Interviewer: What surface does this nanobody cover on its target, a bacterial antibiotic biosynthesis monooxygenase?

The target sequence is: MTGAAPARFYLSGRLLCASSDEAEIVARHLTEHICLSRAESGCLSFEVTQEGDPLVWRVEECFTDRAAFELHQTRARASDWGRATSAIARVYESWEAQAEDPGAEISG

The starting nanobody is: QVQLQESGGGLVQAGGSLRLSCAASAADTTFKDMGWYRQAPGKERAAAAAALSGGRTYAADSVKGRFTISRDNAKNTVYLQMNSLKPEDTAVYYCAAEGLDGWYFSYWGQGTQVTVSS

The two are predicted to dock like this:
Amino acid sequence: MTGAAPARFYLSGRLLCASSDEAEIVARHLTEHICLSRAESGCLSFEVTQEGDPLVWRVEECFTDRAAFELHQTRARASDWGRATSAIARVYESWEAQAEDPGAEISG
Amino acid sequence: QVQLQESGGGLVQAGGSLRLSCAASAADTTFKDMGWYRQAPGKERAAAAAALSGGRTYAADSVKGRFTISRDNAKNTVYLQMNSLKPEDTAVYYCAAEGLDGWYFSYWGQGTQVTVSS
Repeated sequence: MTGAAPARFYLSGRLLCASSDEAEIVARHLTEHICLSRAESGCLSFEVTQEGDPLVWRVEECFTDRAAFELHQTRARASDWGRATSAIARVYESWEAQAEDPGAEISG
Repeated sequence: QVQLQESGGGLVQAGGSLRLSCAASAADTTFKDMGWYRQAPGKERAAAAAALSGGRTYAADSVKGRFTISRDNAKNTVYLQMNSLKPEDTAVYYCAAEGLDGWYFSYWGQGTQVTVSS
């Protein structure tokens, strides 16, 4: 063993719908997207929650490592979710951190 | 090939202002969203502001009211007007753009240093 355990990959941010039509698209596809994402062997957590503003969705994801996140991105982009929501604005941040190292997170 | 080139960084006193610009040099690429991220010493890179489709803008809570983003689509250029700068704004500022093959920003500039002295 030459180093620390593999760093986990985190993603956090917001999906920012421009209209109720875009929010309806999100609502229509979200359940399947969450289900498929959580079924990936490298997905440790996957949460998408509508905020008080109904056009805004908070996204929080955690994967076993960067490679697992990249597999998720590839599948999700090619899925019905990816195709239906591709035009919706996303403002995300990502980082890697050990499970025991909270200092790698960005605090607001 | 897409290249994003930032300019306008530098050293400024607290309370001062800077204007960042970022020009995209790819001839045939249309960007949906463009924006600015920043990475402060010891921190992860985080979104500062974005110019979104339909003329909408996003600004992180820490910069709302102080930073204003604007975009000139004819020049494929995005600007960040930074006012009332604080030492906490010291960071490398990266221009970012979303192309056709990603769901969020997939093109990045090399960064420009902004240093705000107290």

Designer: It lies across the target's strand residues L16 and A89 to W95, and reaches the helical surface around R77 and G82. Every structure and binding effect here comes from computation rather than measurement.

Interviewer: The first round makes D101E, W103E and Y104L in the binder's CDR3 loop. What happens?

Designer: The predicted effect is strongly negative. Originally, D101 hydrogen-bonds through its backbone to target R77, W103 rests against target A76, R77, W81, G82 and R90, and Y104 meets target Y92. The variant has no reliable placement. Losing aromatic surface may be responsible, but the mutations cannot be separated.

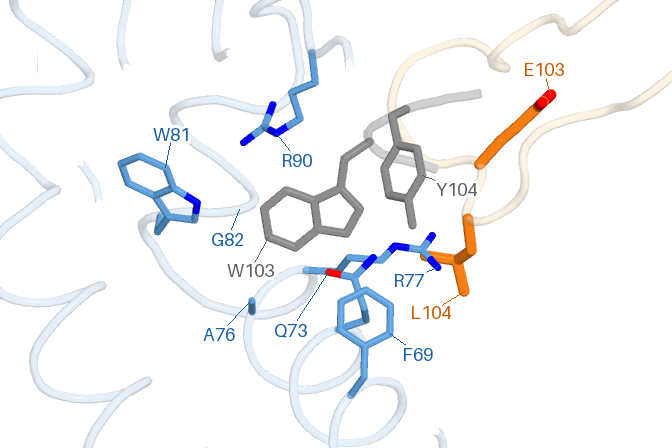
Y104L and W103E are overlaid on the parent pose near target F69, R77 and W81, with old side chains gray, new ones orange and target residues blue. Here and below, any dashes link polar atoms that lie close in one sampled model; the discussion ignores those that don't recur across predictions.

Interviewer: What about R56F, in CDR2?

Designer: It is predicted to weaken binding. Arginine hydrogen-bonds to the backbone of target L16 and touches target A18. Phenylalanine lies against target L16 and A89, but its ring cannot donate that bond. Binder K32 also loses its hydrogen bond to the target's S86 backbone.

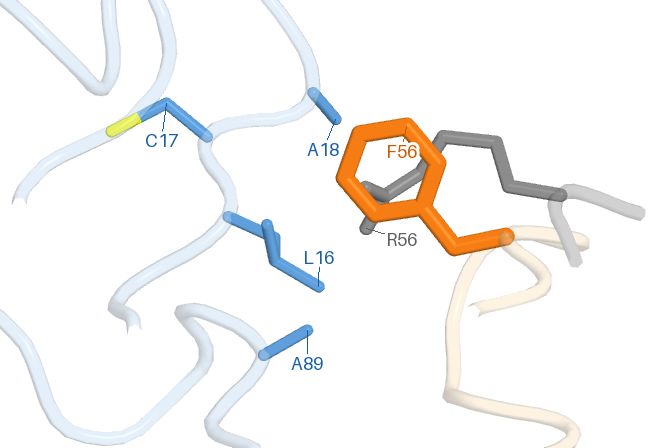
R56F is shown beside target L16, C17, A18 and A89.

Interviewer: And W103Q alone?

Designer: That is computed to be highly unfavorable, leaving the binding position uncertain. Glutamine probably cannot replace the broad tryptophan ring against the target's helical surface and R90.

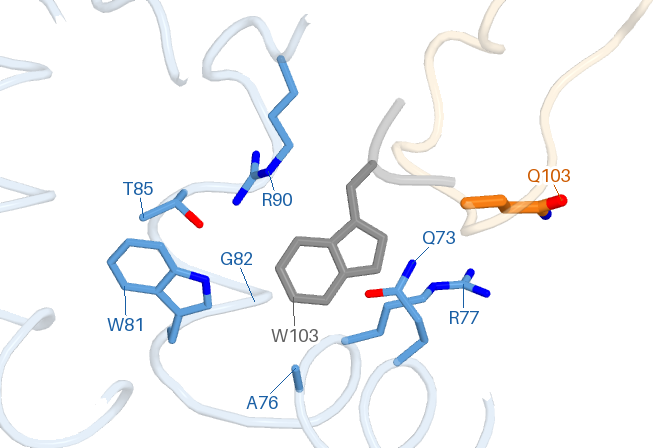
W103Q is overlaid on the parent pose near target R77, W81, G82 and R90.

Interviewer: Next come D33E in CDR1, with G102L and Y104H in CDR3.

Designer: Together they are predicted to destabilize the complex greatly. In the parent sequence, D33 only grazes target A89, G102 grazes target R77, and Y104 contacts target Y92. No dependable arrangement emerges for the variant, so the cause is unresolved.

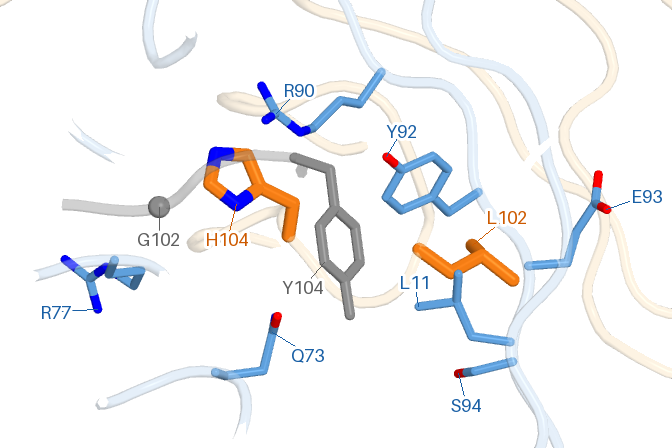
Y104H and G102L are overlaid on the parent pose near target Q73, R77 and Y92.

Interviewer: How do L52I and Y58N fare in CDR2?

Designer: The variant is predicted to bind far more weakly, with no clear docking position. L52 normally touches target A89, while Y58 covers target L16 and V91. Small, polar asparagine plausibly suits that hydrophobic patch poorly, though isoleucine may contribute.

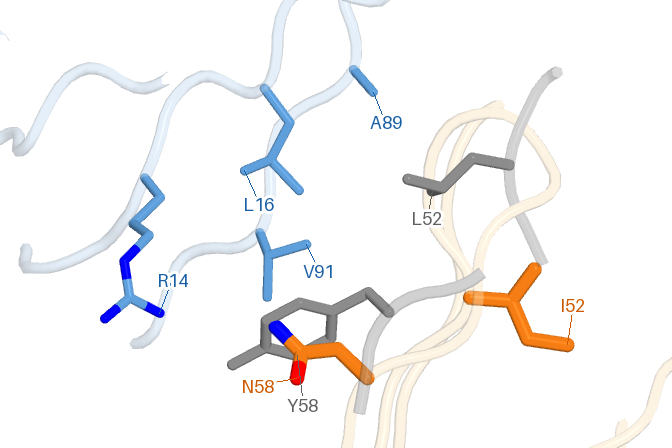
Y58N and L52I are shown with target R14, L16, A89 and V91.

Interviewer: What does F105L do in CDR3?

Designer: Its predicted effect is strongly negative, and the binder cannot be placed with confidence. F105 only brushes target R90, so its contacts do not explain the loss.

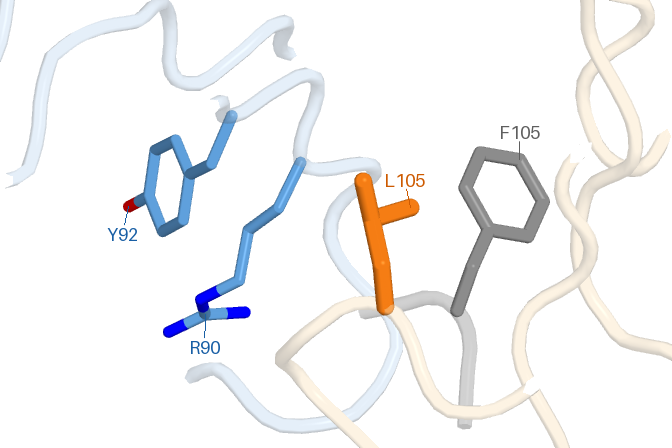
F105L is shown near target R90 and Y92.

Interviewer: And D33L, G102S and Y104F together?

Designer: They are predicted to strengthen binding, and all enter the parent sequence. L33 sits more fully against target A89, and S102 trades glycine's faint touch on target R77 for a hydrogen bond to the target's S86 backbone. F104 keeps target Y92 and adds L11, F69 and Q73, perhaps because a ring without the hydroxyl suits this largely nonpolar site. No single mutation can take the credit.

Other contacts shift too. Binder K32 swaps its bond to target S86 for a salt bridge with target E22, binder L52 moves from target A89 to A18, and binder R56 bonds to the backbone of target C17 instead of L16.

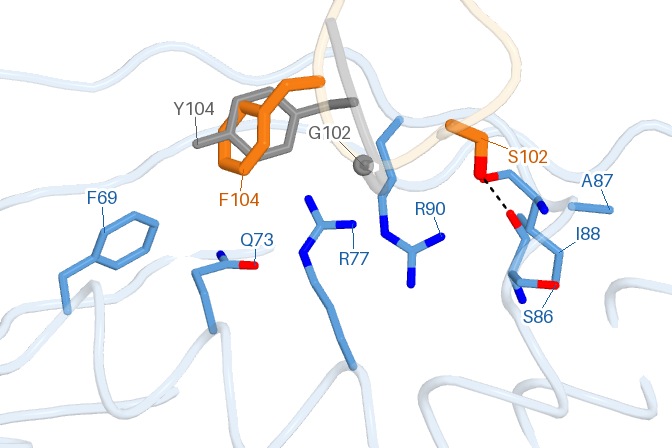
Y104F and G102S are shown with target F69, Q73, R77 and S86.

Interviewer: From that parent sequence, what follows from E98L and W103Y in CDR3?

Designer: The pair is computed to be very unfavorable, with no trustworthy pose. E98 only skims target A89, whereas W103 spreads over the target's helical patch and R90. Tyrosine may be too small a substitute, but E98L confounds that reading.

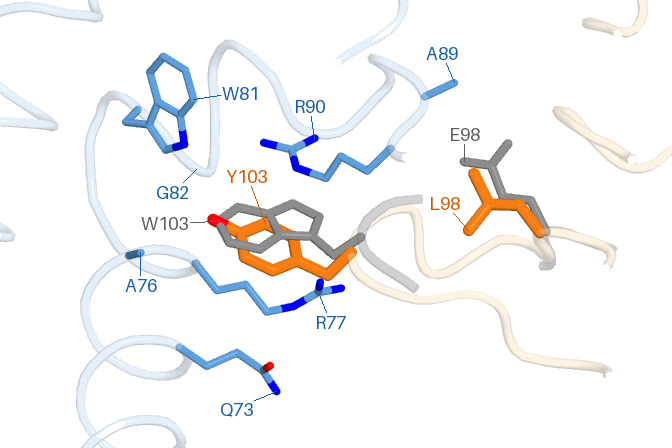
W103Y and E98L are shown with target R77, W81, A89 and R90.

Interviewer: What about Y58P?

Designer: It is predicted to weaken binding sharply. Y58 now leans on target R14 and L16, while the variant's position is unresolved. Proline removes the aromatic ring and constrains the backbone, and either could matter.

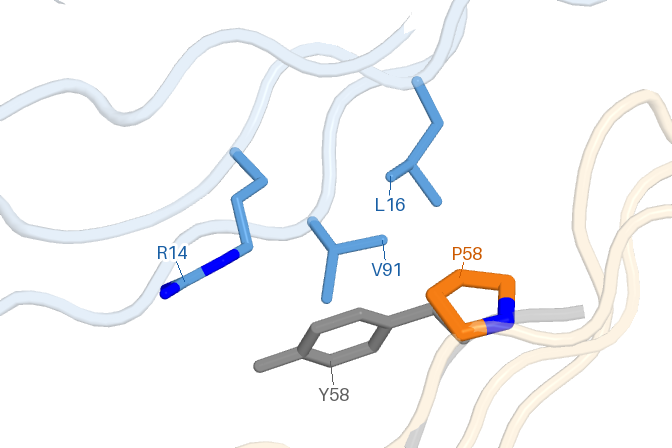
Y58P is overlaid on the parent pose beside target R14, L16 and V91.

Interviewer: The next round pairs L52V with R56Y.

Designer: The predicted effect is heavily negative, with no credible binding arrangement. Both original residues touch target A18. R56 also contacts target L55, bonds to the target's C17 backbone and forms a salt bridge with target D53. As with R56F, an aromatic ring may be a poor exchange for arginine's polar contacts, though valine could share the blame.

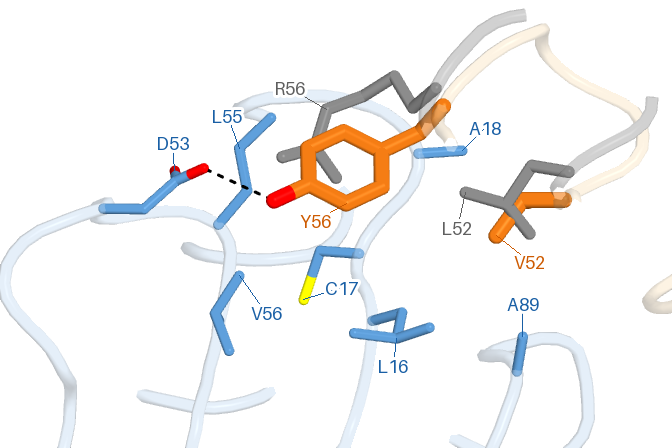
R56Y and L52V are shown with target C17, A18, D53 and L55.

Interviewer: How does S102F turn out?

Designer: This variant is predicted to bind more weakly. Serine's hydrogen bond to the target's S86 backbone gives way to glancing contacts with target R77, G82 and R90, and binder F104 loses target Q73. The extra bulk apparently finds no snug place.

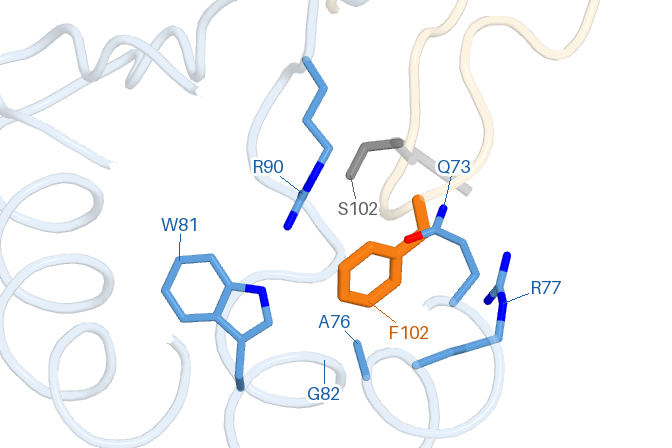
S102F is shown near target R77, G82 and R90, with the earlier binder overlaid on the new pose.

Interviewer: And E98Q with L100P, both in CDR3?

Designer: They are predicted to stabilize the complex, and both are carried forward. Where glutamate only skims target A89, Q98 hydrogen-bonds to the target's R90 backbone, possibly because an amide can donate a bond that a carboxylate cannot. L100 has no lasting target contact, while P100 lightly touches target S86 and A87 and may stiffen the loop. Binder K32 leaves target E22, regains the S86 backbone and meets A89. Either mutation could drive the gain.

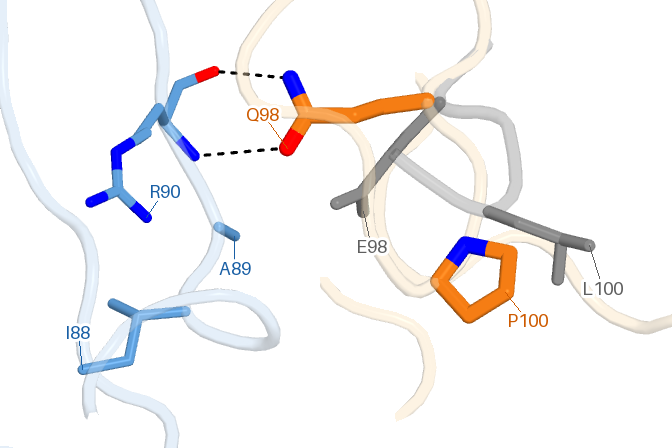
E98Q and L100P are shown with target I88, A89 and R90.

Interviewer: What does F104W change?

Designer: The predicted effect is about neutral, so the parent sequence keeps F104. Tryptophan retains target L11, F69 and Y92 and turns the contact with target Q73 into a hydrogen bond. The site seems to accept the larger ring without rewarding it.

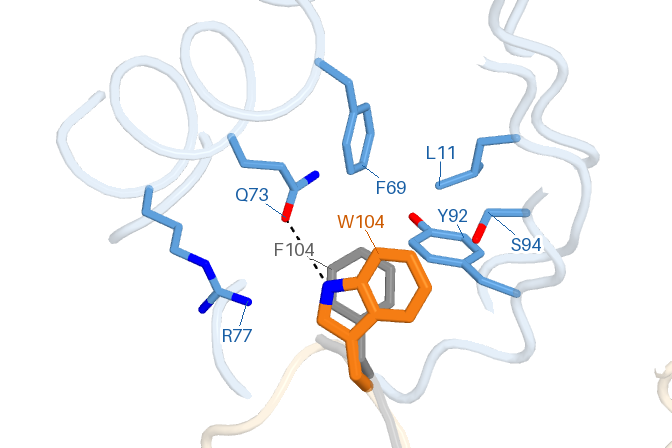
F104W is shown with target L11, F69, Q73 and Y92.

Interviewer: Then K32E in CDR1, together with F105N?

Designer: That is computed to be strongly unfavorable. K32 hydrogen-bonds to the backbone of target S86 and A87 and rests against A87 and A89, whereas glutamate merely grazes target A18, A87 and A89. N105 loses phenylalanine's light touch on target R90 and V91, although binder W103 gains target Q73. Backbone carbonyls probably prefer lysine to an acid, but F105L suggests that losing the ring could also be costly.

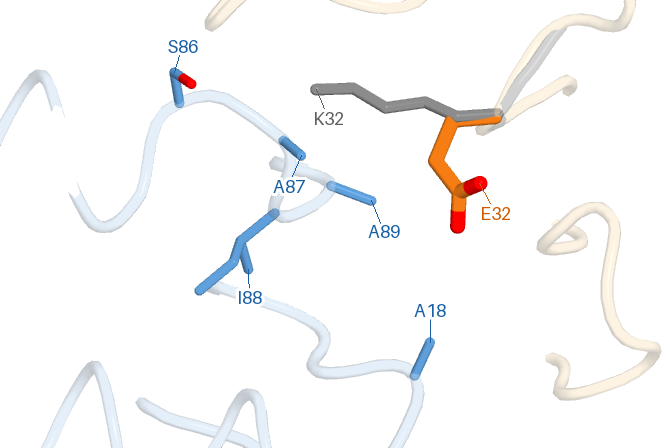
K32E is shown with target A18, S86, A87 and A89.

Interviewer: What about K32T, L33F and Y58R?

Designer: They are predicted to destabilize the complex severely, leaving no convincing placement. At stake are K32's bonds to the target backbone, L33's contact with target A89, and Y58's hold on target R14, L16 and V91, including a hydrogen bond to R14. Arginine near target R14 might be repelled, but this round does not isolate it.

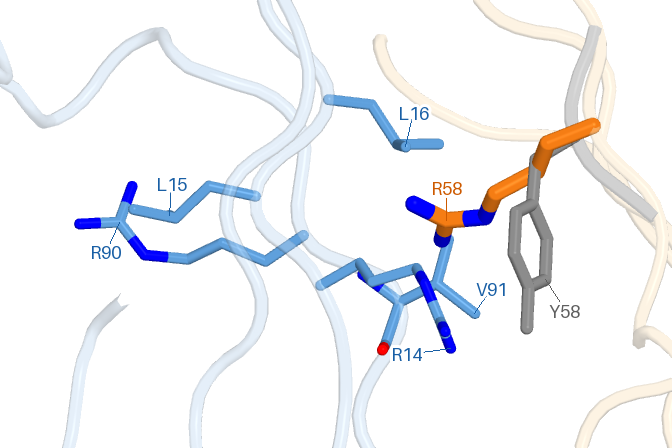
Y58R is overlaid on the parent pose near target R14, L16 and V91.

Interviewer: And L33D, which restores the starting residue?

Designer: The predicted effect is positive, and the mutation is kept. Aspartate makes less contact with target A89 than leucine does, so the gain may lie elsewhere. Binder L52 returns from target A18 to A89, binder R56 regains its bond to the target's L16 backbone, and framework D61 forms a salt bridge with target R14. Binder K32 meanwhile loses its bond to target S86 and its contact with A89. A mutation carried along in a favorable group need not be helpful itself.

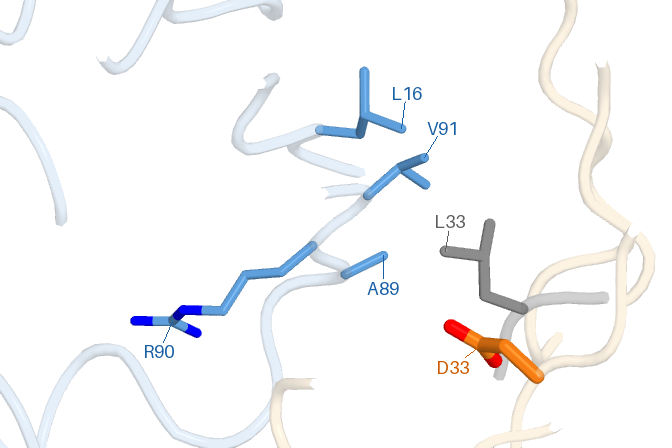
L33D is shown with target L16, A89, R90 and V91.

Interviewer: Which design comes out best overall?

Designer: The one carrying E98Q, L100P, G102S and Y104F. It is predicted to bind far more tightly than the start, with a confidently modelled interface.

Its sequence is: QVQLQESGGGLVQAGGSLRLSCAASAADTTFKDMGWYRQAPGKERAAAAAALSGGRTYAADSVKGRFTISRDNAKNTVYLQMNSLKPEDTAVYYCAAQGPDSWFFSYWGQGTQVTVSS

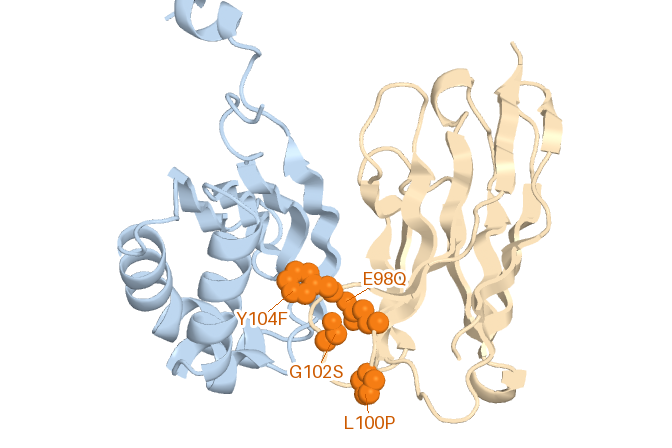
The whole final complex shows the target in pale blue and the binder in pale orange, with side chains that differ from the start as orange spheres.

Interviewer: So what does this target want from a binder?

Designer: The predictions favor aromatic anchors: W103 against target R77, G82, S86 and R90, phenylalanine or tryptophan at 104 against target L11, F69 and Y92, Y58 over target R14, L16 and V91, and F105 beside target V91. They also favor hydrogen-bond donors facing the target backbone, with binder R56 at L16 and binder Q98 at R90. The binder's framework adds Y37, E44 and A47 along target Y92 to W95, and D61 at target R14, though none of these is varied.

The predictions prefer aspartate to leucine at binder position 33 and serine to bulky phenylalanine at 102. They argue against giving up the aromatic residues at 58, 103 or 105, putting an aromatic ring at 56 and, less certainly, replacing the lysine at 32.